The target is a WXG100 family type VII secretion target protein from Clostridia, or possibly one domain of it. Its binding site lay along a helical face where lysines and glutamates are interspersed with small patches of nonpolar surface.

Target sequence: MAKASADSEAIRNFSRQVKQYVTQQETLITKLKSQYSTAGSQWNDLQYQKFGQALGELEKTIKKTAPEFLEYSKKLDTKAKQIDVYLGK

The starting binder was an antibody Fv: VH: EVQLVESGGGLVQPGGSLRLSCAASGFDFDVHDMNWVRQAPGKGLEWVGFIDNIFLGETTEYSTSVKGRFTISRDNSKNTLYLQMNSLRAEDTAVYYCARYDSETKSFFWGQGTLVTVSS VL: DIQMTQSPSSLSASVGDRVTITCRASSSSVLLHWYQQKPGKAPKLLIYDADTLQSGVPSRFSGSGSGTDYTLTISSLQPEDFATYYCQQGYFLPTTFGQGTKLEIK

Predicted complex (target, then binder):
């Protein structure tokens, strides 16, 4: 609690990293799904189908957790602002 | 090149039905969530609903203004998105846009729209 | 639902002017985008995630803001910039748009 100005900057940096991670996950899973579909033109056995199911479960998890992580990013930003106000800037 | 081309708009009487199509090309349609957005003449943009990708089971969500009257579907073998509109009302008069959710920007890529006019 | 409130609703300006349009979200941590729309045309993405310029968009367009308050700035207005501008939060369902800002020649 005593070491506040460096702490607020570190908190904002972490908040930014959380937001960046969430947004990049969608980009990466979309690219992977596209490559999975391309592979499916020549490969369509049971293991291919199981991998498609795994990709679907992964995307469900990404979509479920993204709002939670963005809410934590909001809480981190609020905490950093509270520290700045407490210190007078 | 990514393209979205809407069709099927026209004049329809209140209580009538109309089906819109959106032909997609230049991208892997199956892996993208697709949306409908409308714009009443001289008004702003209003989200109508979406249908998610094949990996998520193509589930749908609708705005409260159209739920129960409109149905979104997709035919991935034809790269086509559909909007079935039933029990049309005068306030449904709008240009209807097909829109792809872009996972990189988290925003929409838009078609050119098709006009639906609901009038007696 | 997250409400997006734009200000002003209309604006008159001259070529060469610096123009500022604002958007307020009813919740923080939105992923906010700016679109330009000309009559009879579809919206065109200008800026995504508050401040990232879309490829092919002139550098006179810029975005800023965080939390609930966001700004689109045109640093030196050109004749082709007369259009209606919309903000959008595009991540949380339902996606929602501001009511629009019409930018007209003075």
């Amino acid at each position: 609690m005593a070491k506040a100005s460096a702490d607020s900057e570190a908190i904002r940096n972490f908040s930014r990293q959380v937001k960046q991670y969430v947004t990049q996950q969608e980009t990466l899973i979309t690219k992977l799904k596209s490559q999975y579909s391309t592979a499916g033109s020549q490969w369509n056995d049971l293991q291919y189908q199981k991998f498609g199911q795994a990709l679907g479960e992964l995307e469900k998890t990404i979509k479920k957790t993204a709002p939670e992580f963005l809410e934590y990013s909001k809480k981190l930003d609020t905490k950093a602002k509270q520290i700045d106000v407490y210190l007078g800037k | 090149e990514v393209q979205l081309v809407e069709s099927g708009g026209g004049l329809v009487q209140p209580g009538g039905s109309l089906r819109l199509s959106c032909a997609a090309s230049g991208f892997d349609f199956d892996v993208h969530d697709m949306n409908w957005v409308r714009q009443a003449p001289g008004k702003g943009l209003e989200w109508v609903g979406f249908i998610d990708n094949i990996f998520l089971g193509e589930t749908t969500e609708y705005s409260t203004s159209v739920k129960g009257r409109f149905t979104i579907s997709r035919d991935n073998s034809k790269n086509t998105l559909y909007l079935q509109m039933n029990s049309l009302r005068a306030e449904d008069t709008a240009v209807y846009y097909c829109a792809r959710y872009d996972s990189e920007t988290k925003s929409f890529f838009w078609g050119q729209g098709t006009l639906v006019t609901v009038s007696s | 639902d997250i409400q997006m409130t734009q200000s002003p609703s209309s604006l008159s300006a001259s070529v060469g002017d610096r123009v500022t349009i604002t958007c307020r979200a009813s919740s923080s941590s939105v992923l906010l985008h700016w679109y330009q729309q000309k009559p009879g045309k579809a919206p065109k993405l200008l800026i995504y995630d508050a401040d990232t310029l879309q490829s092919g968009v002139p550098s006179r367009f810029s975005g800023s803001g965080s939390g609930t308050d966001y700004t689109l700035t045109i640093s030196s207005l050109q004749p082709e910039d007369f259009a209606t501008y919309y903000c959008q939060q595009g991540y949380f369902l339902p996606t929602t748009f501001g009511q629009g800002t019409k930018l007209e020649i003075k």

Residues are numbered sequentially along each chain, without a standard antibody scheme. All structures were computed, and every change in binding described here came from a model's assessment of the predicted interface, not from measurement. Each round mutated the baseline, meaning the best design up to that point.

## Round 1: heavy-chain 55

Heavy-chain Phe55Gln was expected to reduce affinity sharply. In the starting design, this CDR-H2 ring lay against target Lys33, Tyr36 and Leu55. With glutamine, the model could no longer place the antibody reliably. A polar amide is probably a poor substitute on a patch formed by an aromatic ring, a leucine and the aliphatic stem of a lysine. Phe55 stayed.

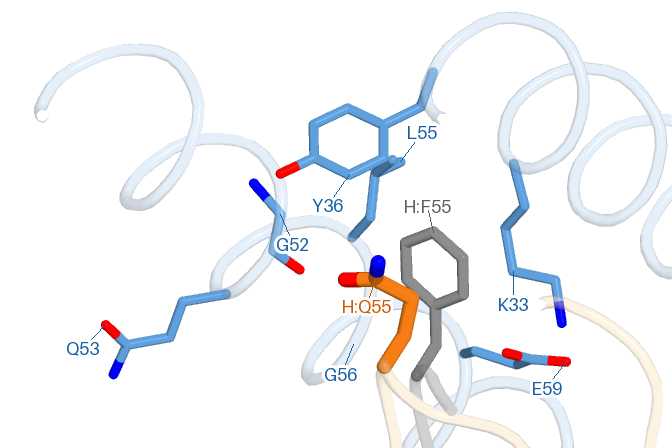
Heavy-chain Phe55Gln near target Lys33, Tyr36 and Leu55, with the old side chain in gray, the new one in orange and target residues in blue. The close-ups each come from a single predicted structure, whose polar contacts are dashed; a bond that most other predictions lack is treated as absent in the text.

## Round 2: heavy-chain 55 and 103

Predicted affinity fell steeply with heavy-chain Phe55Tyr/Ser103Gly, and the binding mode became uncertain. Tyrosine kept the ring but added a hydroxyl at a largely nonpolar contact. Glycine removed the CDR-H3 side chain that had rested on target Glu26 and hydrogen-bonded to Thr30. Either could have been responsible, and neither was kept.

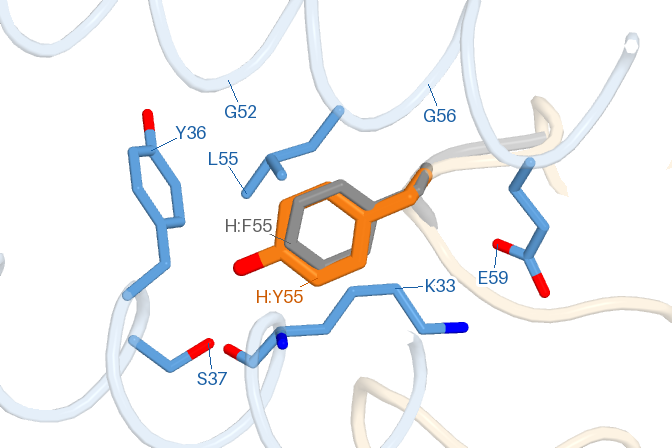
Heavy-chain Phe55Tyr, laid onto the earlier design's pose, near target Lys33, Tyr36 and Leu55.

## Round 3: light-chain 31

Light-chain Leu31Ile left predicted affinity essentially unchanged. The CDR-L1 leucine had leaned on target Lys19 and Thr23, whereas isoleucine found no consistent partner. Those contacts apparently contributed little, and the starting design remained the baseline.

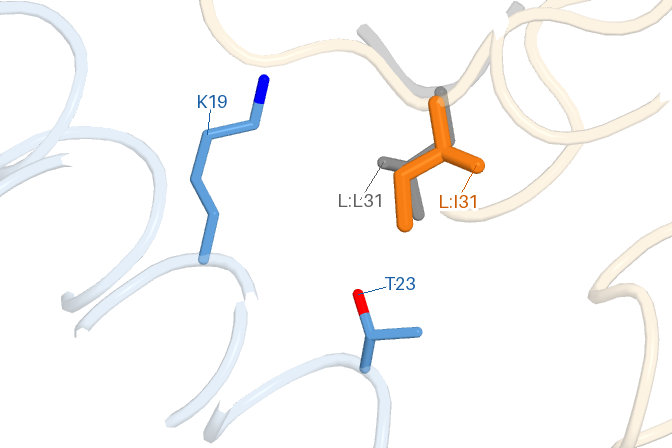
Light-chain Leu31Ile beside target Lys19 and Thr23.

## Round 4: heavy-chain 28 and light-chain 27

Heavy-chain Asp28Tyr with light-chain Ser27Leu was expected neither to help nor to hurt appreciably. In CDR-H1, the aspartate had only grazed target Ser34 and Ser37, while tyrosine settled against Ser34 and hydrogen-bonded to Thr38. In CDR-L1, leucine lost the serine's faint contact with target Lys74. These changes at the rim of the site brought no net benefit and were dropped.

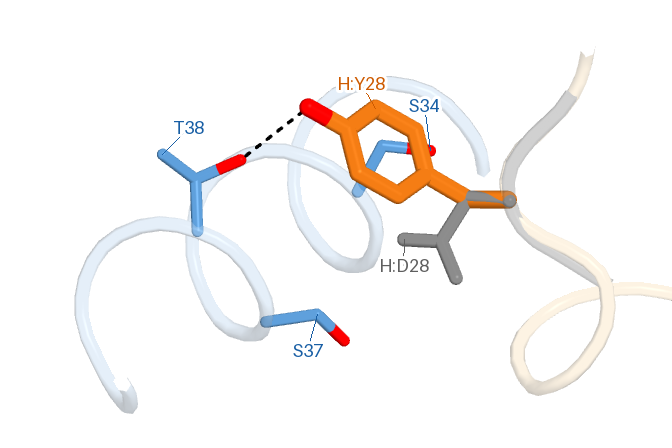
Heavy-chain Asp28Tyr near target Ser34, Ser37 and Thr38.

## Round 5: heavy-chain 33, light-chain 27 and 91

Combining heavy-chain Asp33Tyr with light-chain Ser27Arg/Tyr91Glu was expected to hurt badly. Heavy-chain Asp33 had formed a salt bridge with target Lys63. Light-chain Tyr91, in CDR-L3, had hydrogen-bonded to target Glu26 and covered Ala66 and Leu70. The mutations removed that salt bridge and risked repulsion in two places, putting glutamate near target Glu26 and arginine near target Lys74. No dependable complex emerged to separate these effects, and the baseline stood.

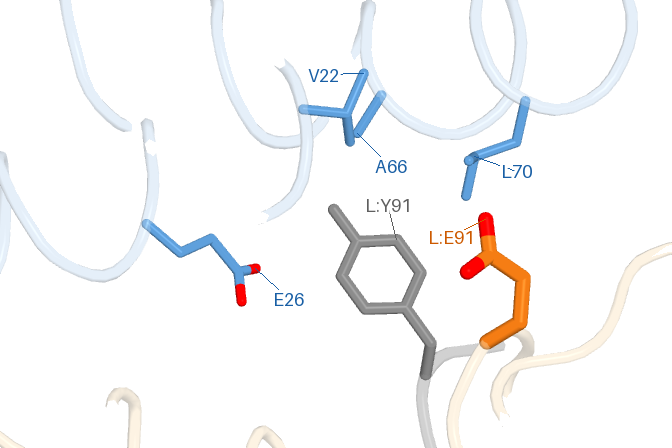
Light-chain Tyr91Glu, laid onto the earlier design's pose, near target Glu26, Ala66 and Leu70.

## Round 6: heavy-chain 101 and light-chain 29

With heavy-chain Tyr101Arg and light-chain Ser29Ala, predicted affinity dropped far below the baseline. The CDR-H3 tyrosine had hydrogen-bonded to target Glu26, and the serine had lightly brushed target Leu70 and Lys74. Arginine might have paired with Glu26, but it could also have been repelled by target Lys63. The modelled pose was too uncertain to tell, and both mutations were discarded.

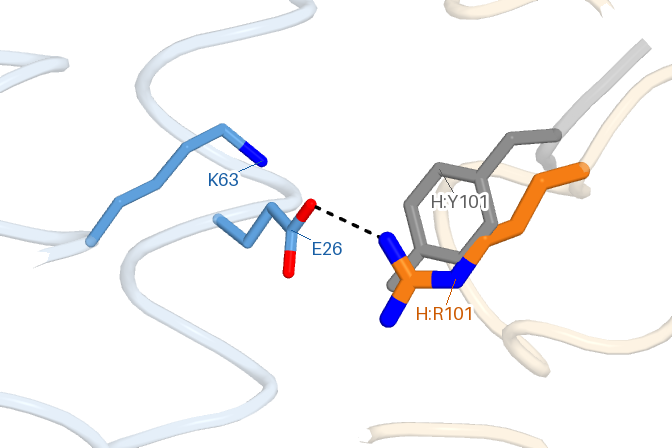
Heavy-chain Tyr101Arg with target Glu26 and Lys63.

## Round 7: heavy-chain 55 and 106

Heavy-chain Phe55Tyr/Lys106Tyr was expected to reduce affinity greatly. Lys106, in CDR-H3, had lain across target Thr23 and Glu26 and hydrogen-bonded to the Thr23 backbone. Replacing it removed a positive charge beside an acidic residue, and the variant had no well-defined binding mode. The recurrence of Phe55Tyr cast suspicion on the added hydroxyl, although that mutation was not tested alone. The baseline did not change.

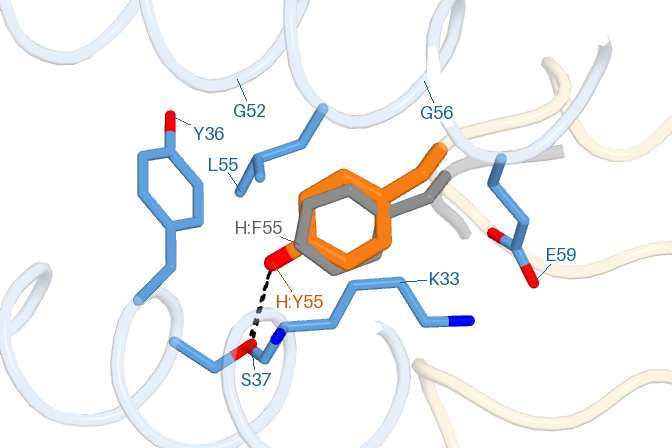
Heavy-chain Phe55Tyr near target Lys33, Tyr36 and Leu55.

## Round 8: heavy-chain 31, 32 and 106

Predicted affinity rose with heavy-chain Val31Ile/His32Tyr/Lys106Arg. In CDR-H1, Ile31 preserved valine's packing and backbone hydrogen bond with target Lys33 and also reached Ser34. Tyr32, like the histidine, only skimmed target Thr30. Arg106 gave up the contacts with target Thr23, forming a salt bridge with Glu26 and lying against Leu70, while heavy-chain Tyr101 lost its hydrogen bond to Glu26.

The extra packing and the new ion pair were both plausible contributors, though neither was isolated. This triple mutant became the baseline.

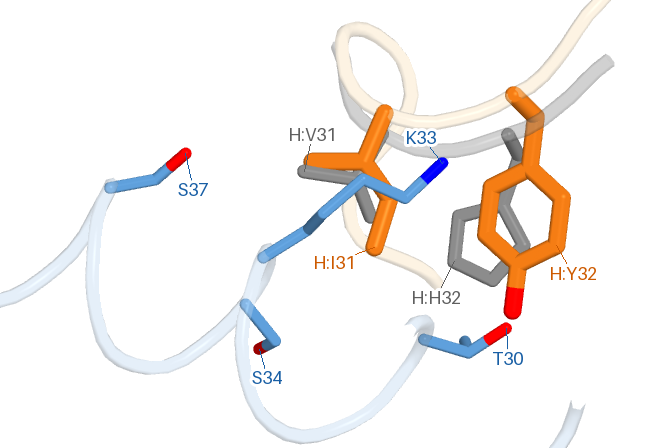
Heavy-chain Val31Ile and His32Tyr near target Thr30, Lys33 and Ser34.

## Round 9: heavy-chain 31 and 55

Heavy-chain Ile31Leu/Phe55Pro was expected to hurt severely, and the model found no convincing arrangement of the complex. Both original residues had contacted target Lys33. Leucine changed the branching at position 31, while proline removed the ring serving target Tyr36 and Leu55 and constrained the CDR-H2 backbone. Given round 1, losing the ring was the likelier cause. Neither mutation was carried forward.

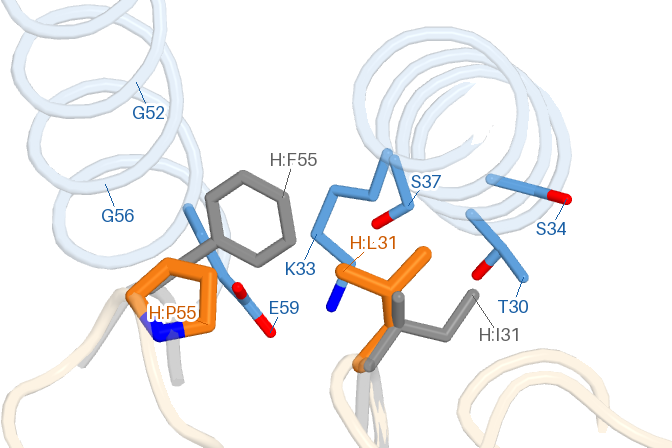
Heavy-chain Phe55Pro and Ile31Leu, laid onto the earlier design's pose, near target Lys33, Ser34, Gly56 and Glu59.

## Round 10: heavy-chain 33

Heavy-chain Asp33Asn sent predicted affinity sharply down. The aspartate had paired with target Lys63, despite lying close to the like charge of target Glu59. Asparagine is nearly the same shape but neutral, and with it the pose became unreliable. The salt bridge therefore seemed to be worth much more than any relief from repulsion, and Asp33 was retained.

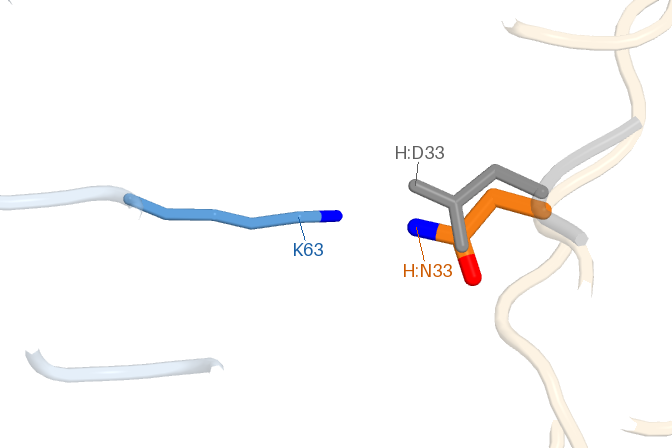
Heavy-chain Asp33Asn, laid onto the earlier design's pose, beside target Lys63.

## Round 11: heavy-chain 103 and light-chain 31

Heavy-chain Ser103Leu together with light-chain Leu31Ile was expected to enhance affinity. Position 103 traded a hydrogen bond to target Thr30 for packing against Glu26 and Lys63, whose aliphatic stems can accommodate a leucine. Light-chain Leu31 had by then been making only glancing contact with target Leu70, and isoleucine rested on Pro67. Heavy-chain Glu104 also came to lie against target Glu26, and light-chain Ser29 gained a hydrogen bond to target Glu71.

Leu31Ile had been neutral in round 3, but in a different background, so the gain could not be assigned to Leu103 alone. Both entered the baseline.

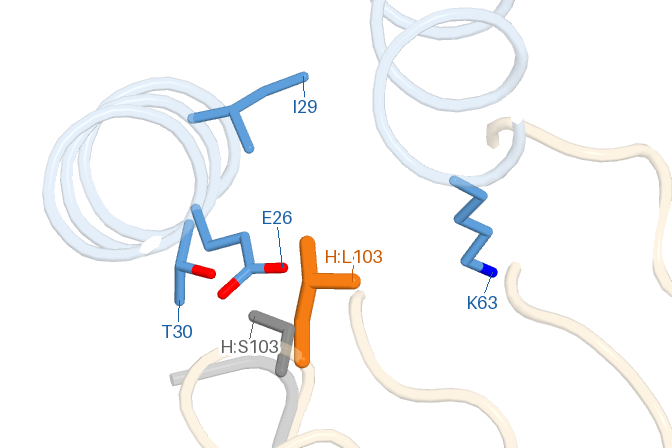
Heavy-chain Ser103Leu among target Glu26, Ile29, Thr30 and Lys63.

## Round 12: light-chain 51

Predicted affinity hardly moved with light-chain Asp51Glu. The CDR-L2 aspartate had no persistent target contact in this baseline. The longer glutamate reached target Lys19 to form a salt bridge but also approached target Asp77, so attraction and repulsion may have cancelled. The mutation was not adopted.

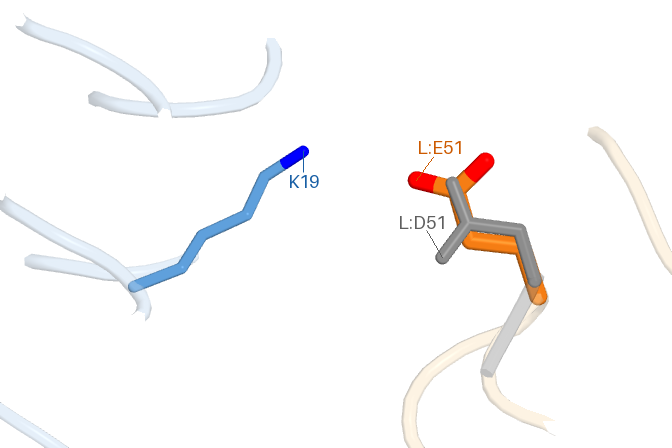
Light-chain Asp51Glu beside target Lys19.

## Round 13: heavy-chain 103

Heavy-chain Leu103Lys was expected to reduce affinity substantially. Lysine still lay against target Glu26 and gained a salt bridge with Glu59, but it lost leucine's packing on Lys63. Neighbouring heavy-chain Glu104 also lost its contact with target Glu26 and its hydrogen bond to Thr27. The new ion pair apparently could not make up for the disturbed fit of the loop, and Leu103 stayed.

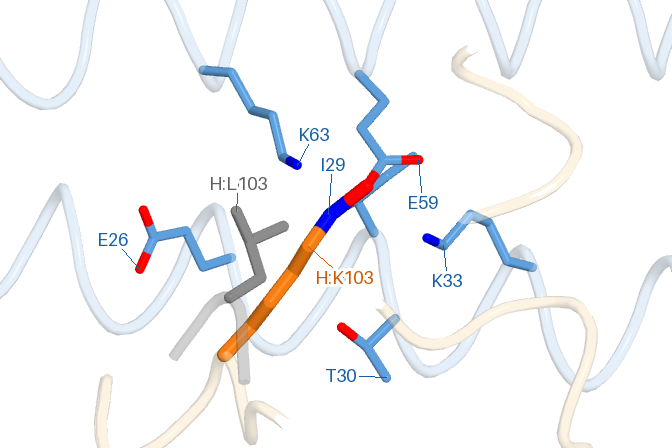
Heavy-chain Leu103Lys near target Glu26, Glu59 and Lys63.

## Round 14: heavy-chain 103

Predicted affinity fell with heavy-chain Leu103Arg, though less than with lysine. Arginine formed salt bridges with target Glu26 and Glu59 and lay against both, but brought its charge close to target Lys63. Meanwhile, heavy-chain Arg106 lost its own salt bridge to Glu26, heavy-chain Glu104 lost its packing there, and heavy-chain Leu56 came away from target Gly56. A cation here seemed to gain its contacts at its neighbours' expense, and the baseline kept leucine.

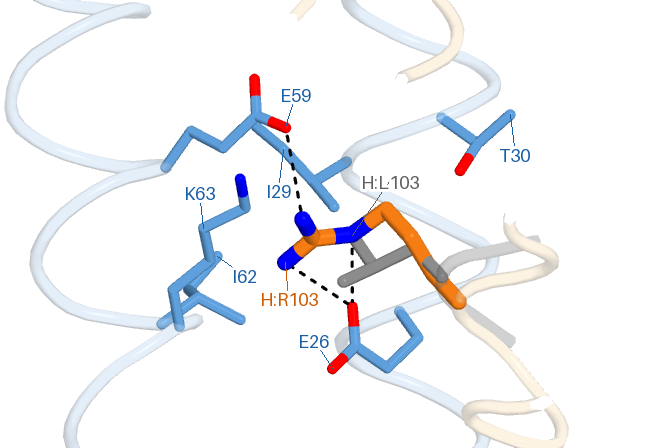
Heavy-chain Leu103Arg near target Glu26, Glu59 and Lys63.

## Round 15: light-chain 91

Light-chain Tyr91Met was expected to help. The tyrosine no longer made its starting contacts and instead rested on target Pro67, which methionine only brushed. The added contacts appeared in CDR-L1, where light-chain Val30 settled against target Leu70, Glu71 and Lys74, while light-chain Ser29 lost its hydrogen bond to Glu71. The benefit was probably indirect, with a slimmer, flexible side chain letting the adjacent loop sit better. This variant became the baseline.

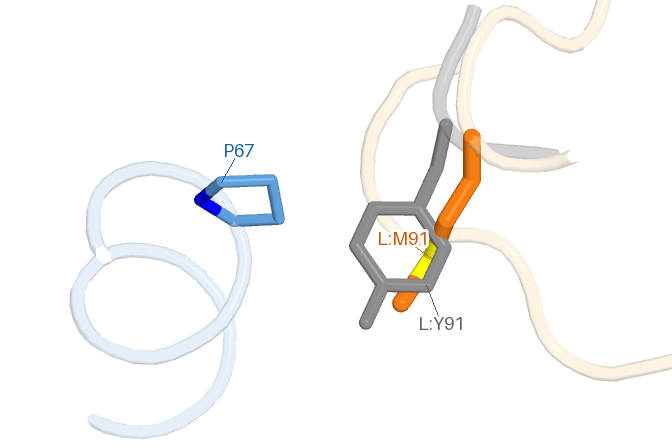
Light-chain Tyr91Met beside target Pro67.

## The resulting design

The best design carried heavy-chain Val31Ile/His32Tyr/Ser103Leu/Lys106Arg and light-chain Leu31Ile/Tyr91Met. Its predicted affinity was far above that of the starting antibody, and its interface was modelled with confidence.

Final sequence: VH: EVQLVESGGGLVQPGGSLRLSCAASGFDFDIYDMNWVRQAPGKGLEWVGFIDNIFLGETTEYSTSVKGRFTISRDNSKNTLYLQMNSLRAEDTAVYYCARYDLETRSFFWGQGTLVTVSS VL: DIQMTQSPSSLSASVGDRVTITCRASSSSVILHWYQQKPGKAPKLLIYDADTLQSGVPSRFSGSGSGTDYTLTISSLQPEDFATYYCQQGMFLPTTFGQGTKLEIK

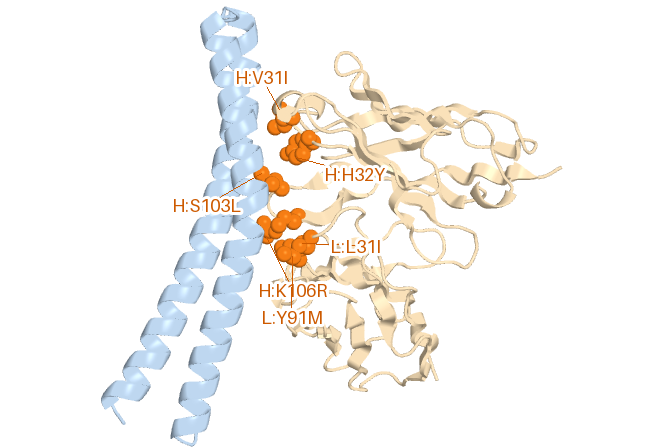
The whole final complex, with the target in pale blue, the binder in pale orange and side chains that differ from the start as orange spheres.

## What the target wants

The predictions favored two heavy-chain anchors, each supported by a single mutation: phenylalanine at 55 against target Lys33, Tyr36 and Leu55, and aspartate at 33 paired with target Lys63. They also favored an uncharged, aliphatic residue at heavy-chain 103, with leucine lying between target Glu26 and Lys63. Heavy-chain Ile31 on target Lys33 and Ser34, and heavy-chain Arg106 paired with target Glu26, belonged to the favored design, although their separate contributions remained unknown.

On the light chain, the predictions favored nonpolar cover from Val30 and Ile31 over the target surface around Pro67 and Leu70, with methionine preferred to tyrosine at 91.

They argued against replacing the ring at heavy-chain 55, neutralizing heavy-chain Asp33, or putting a positive charge at heavy-chain 103. Although this face is rich in charged residues, extra salt bridges brought no predicted gain when they came with a nearby like charge or displaced existing contacts.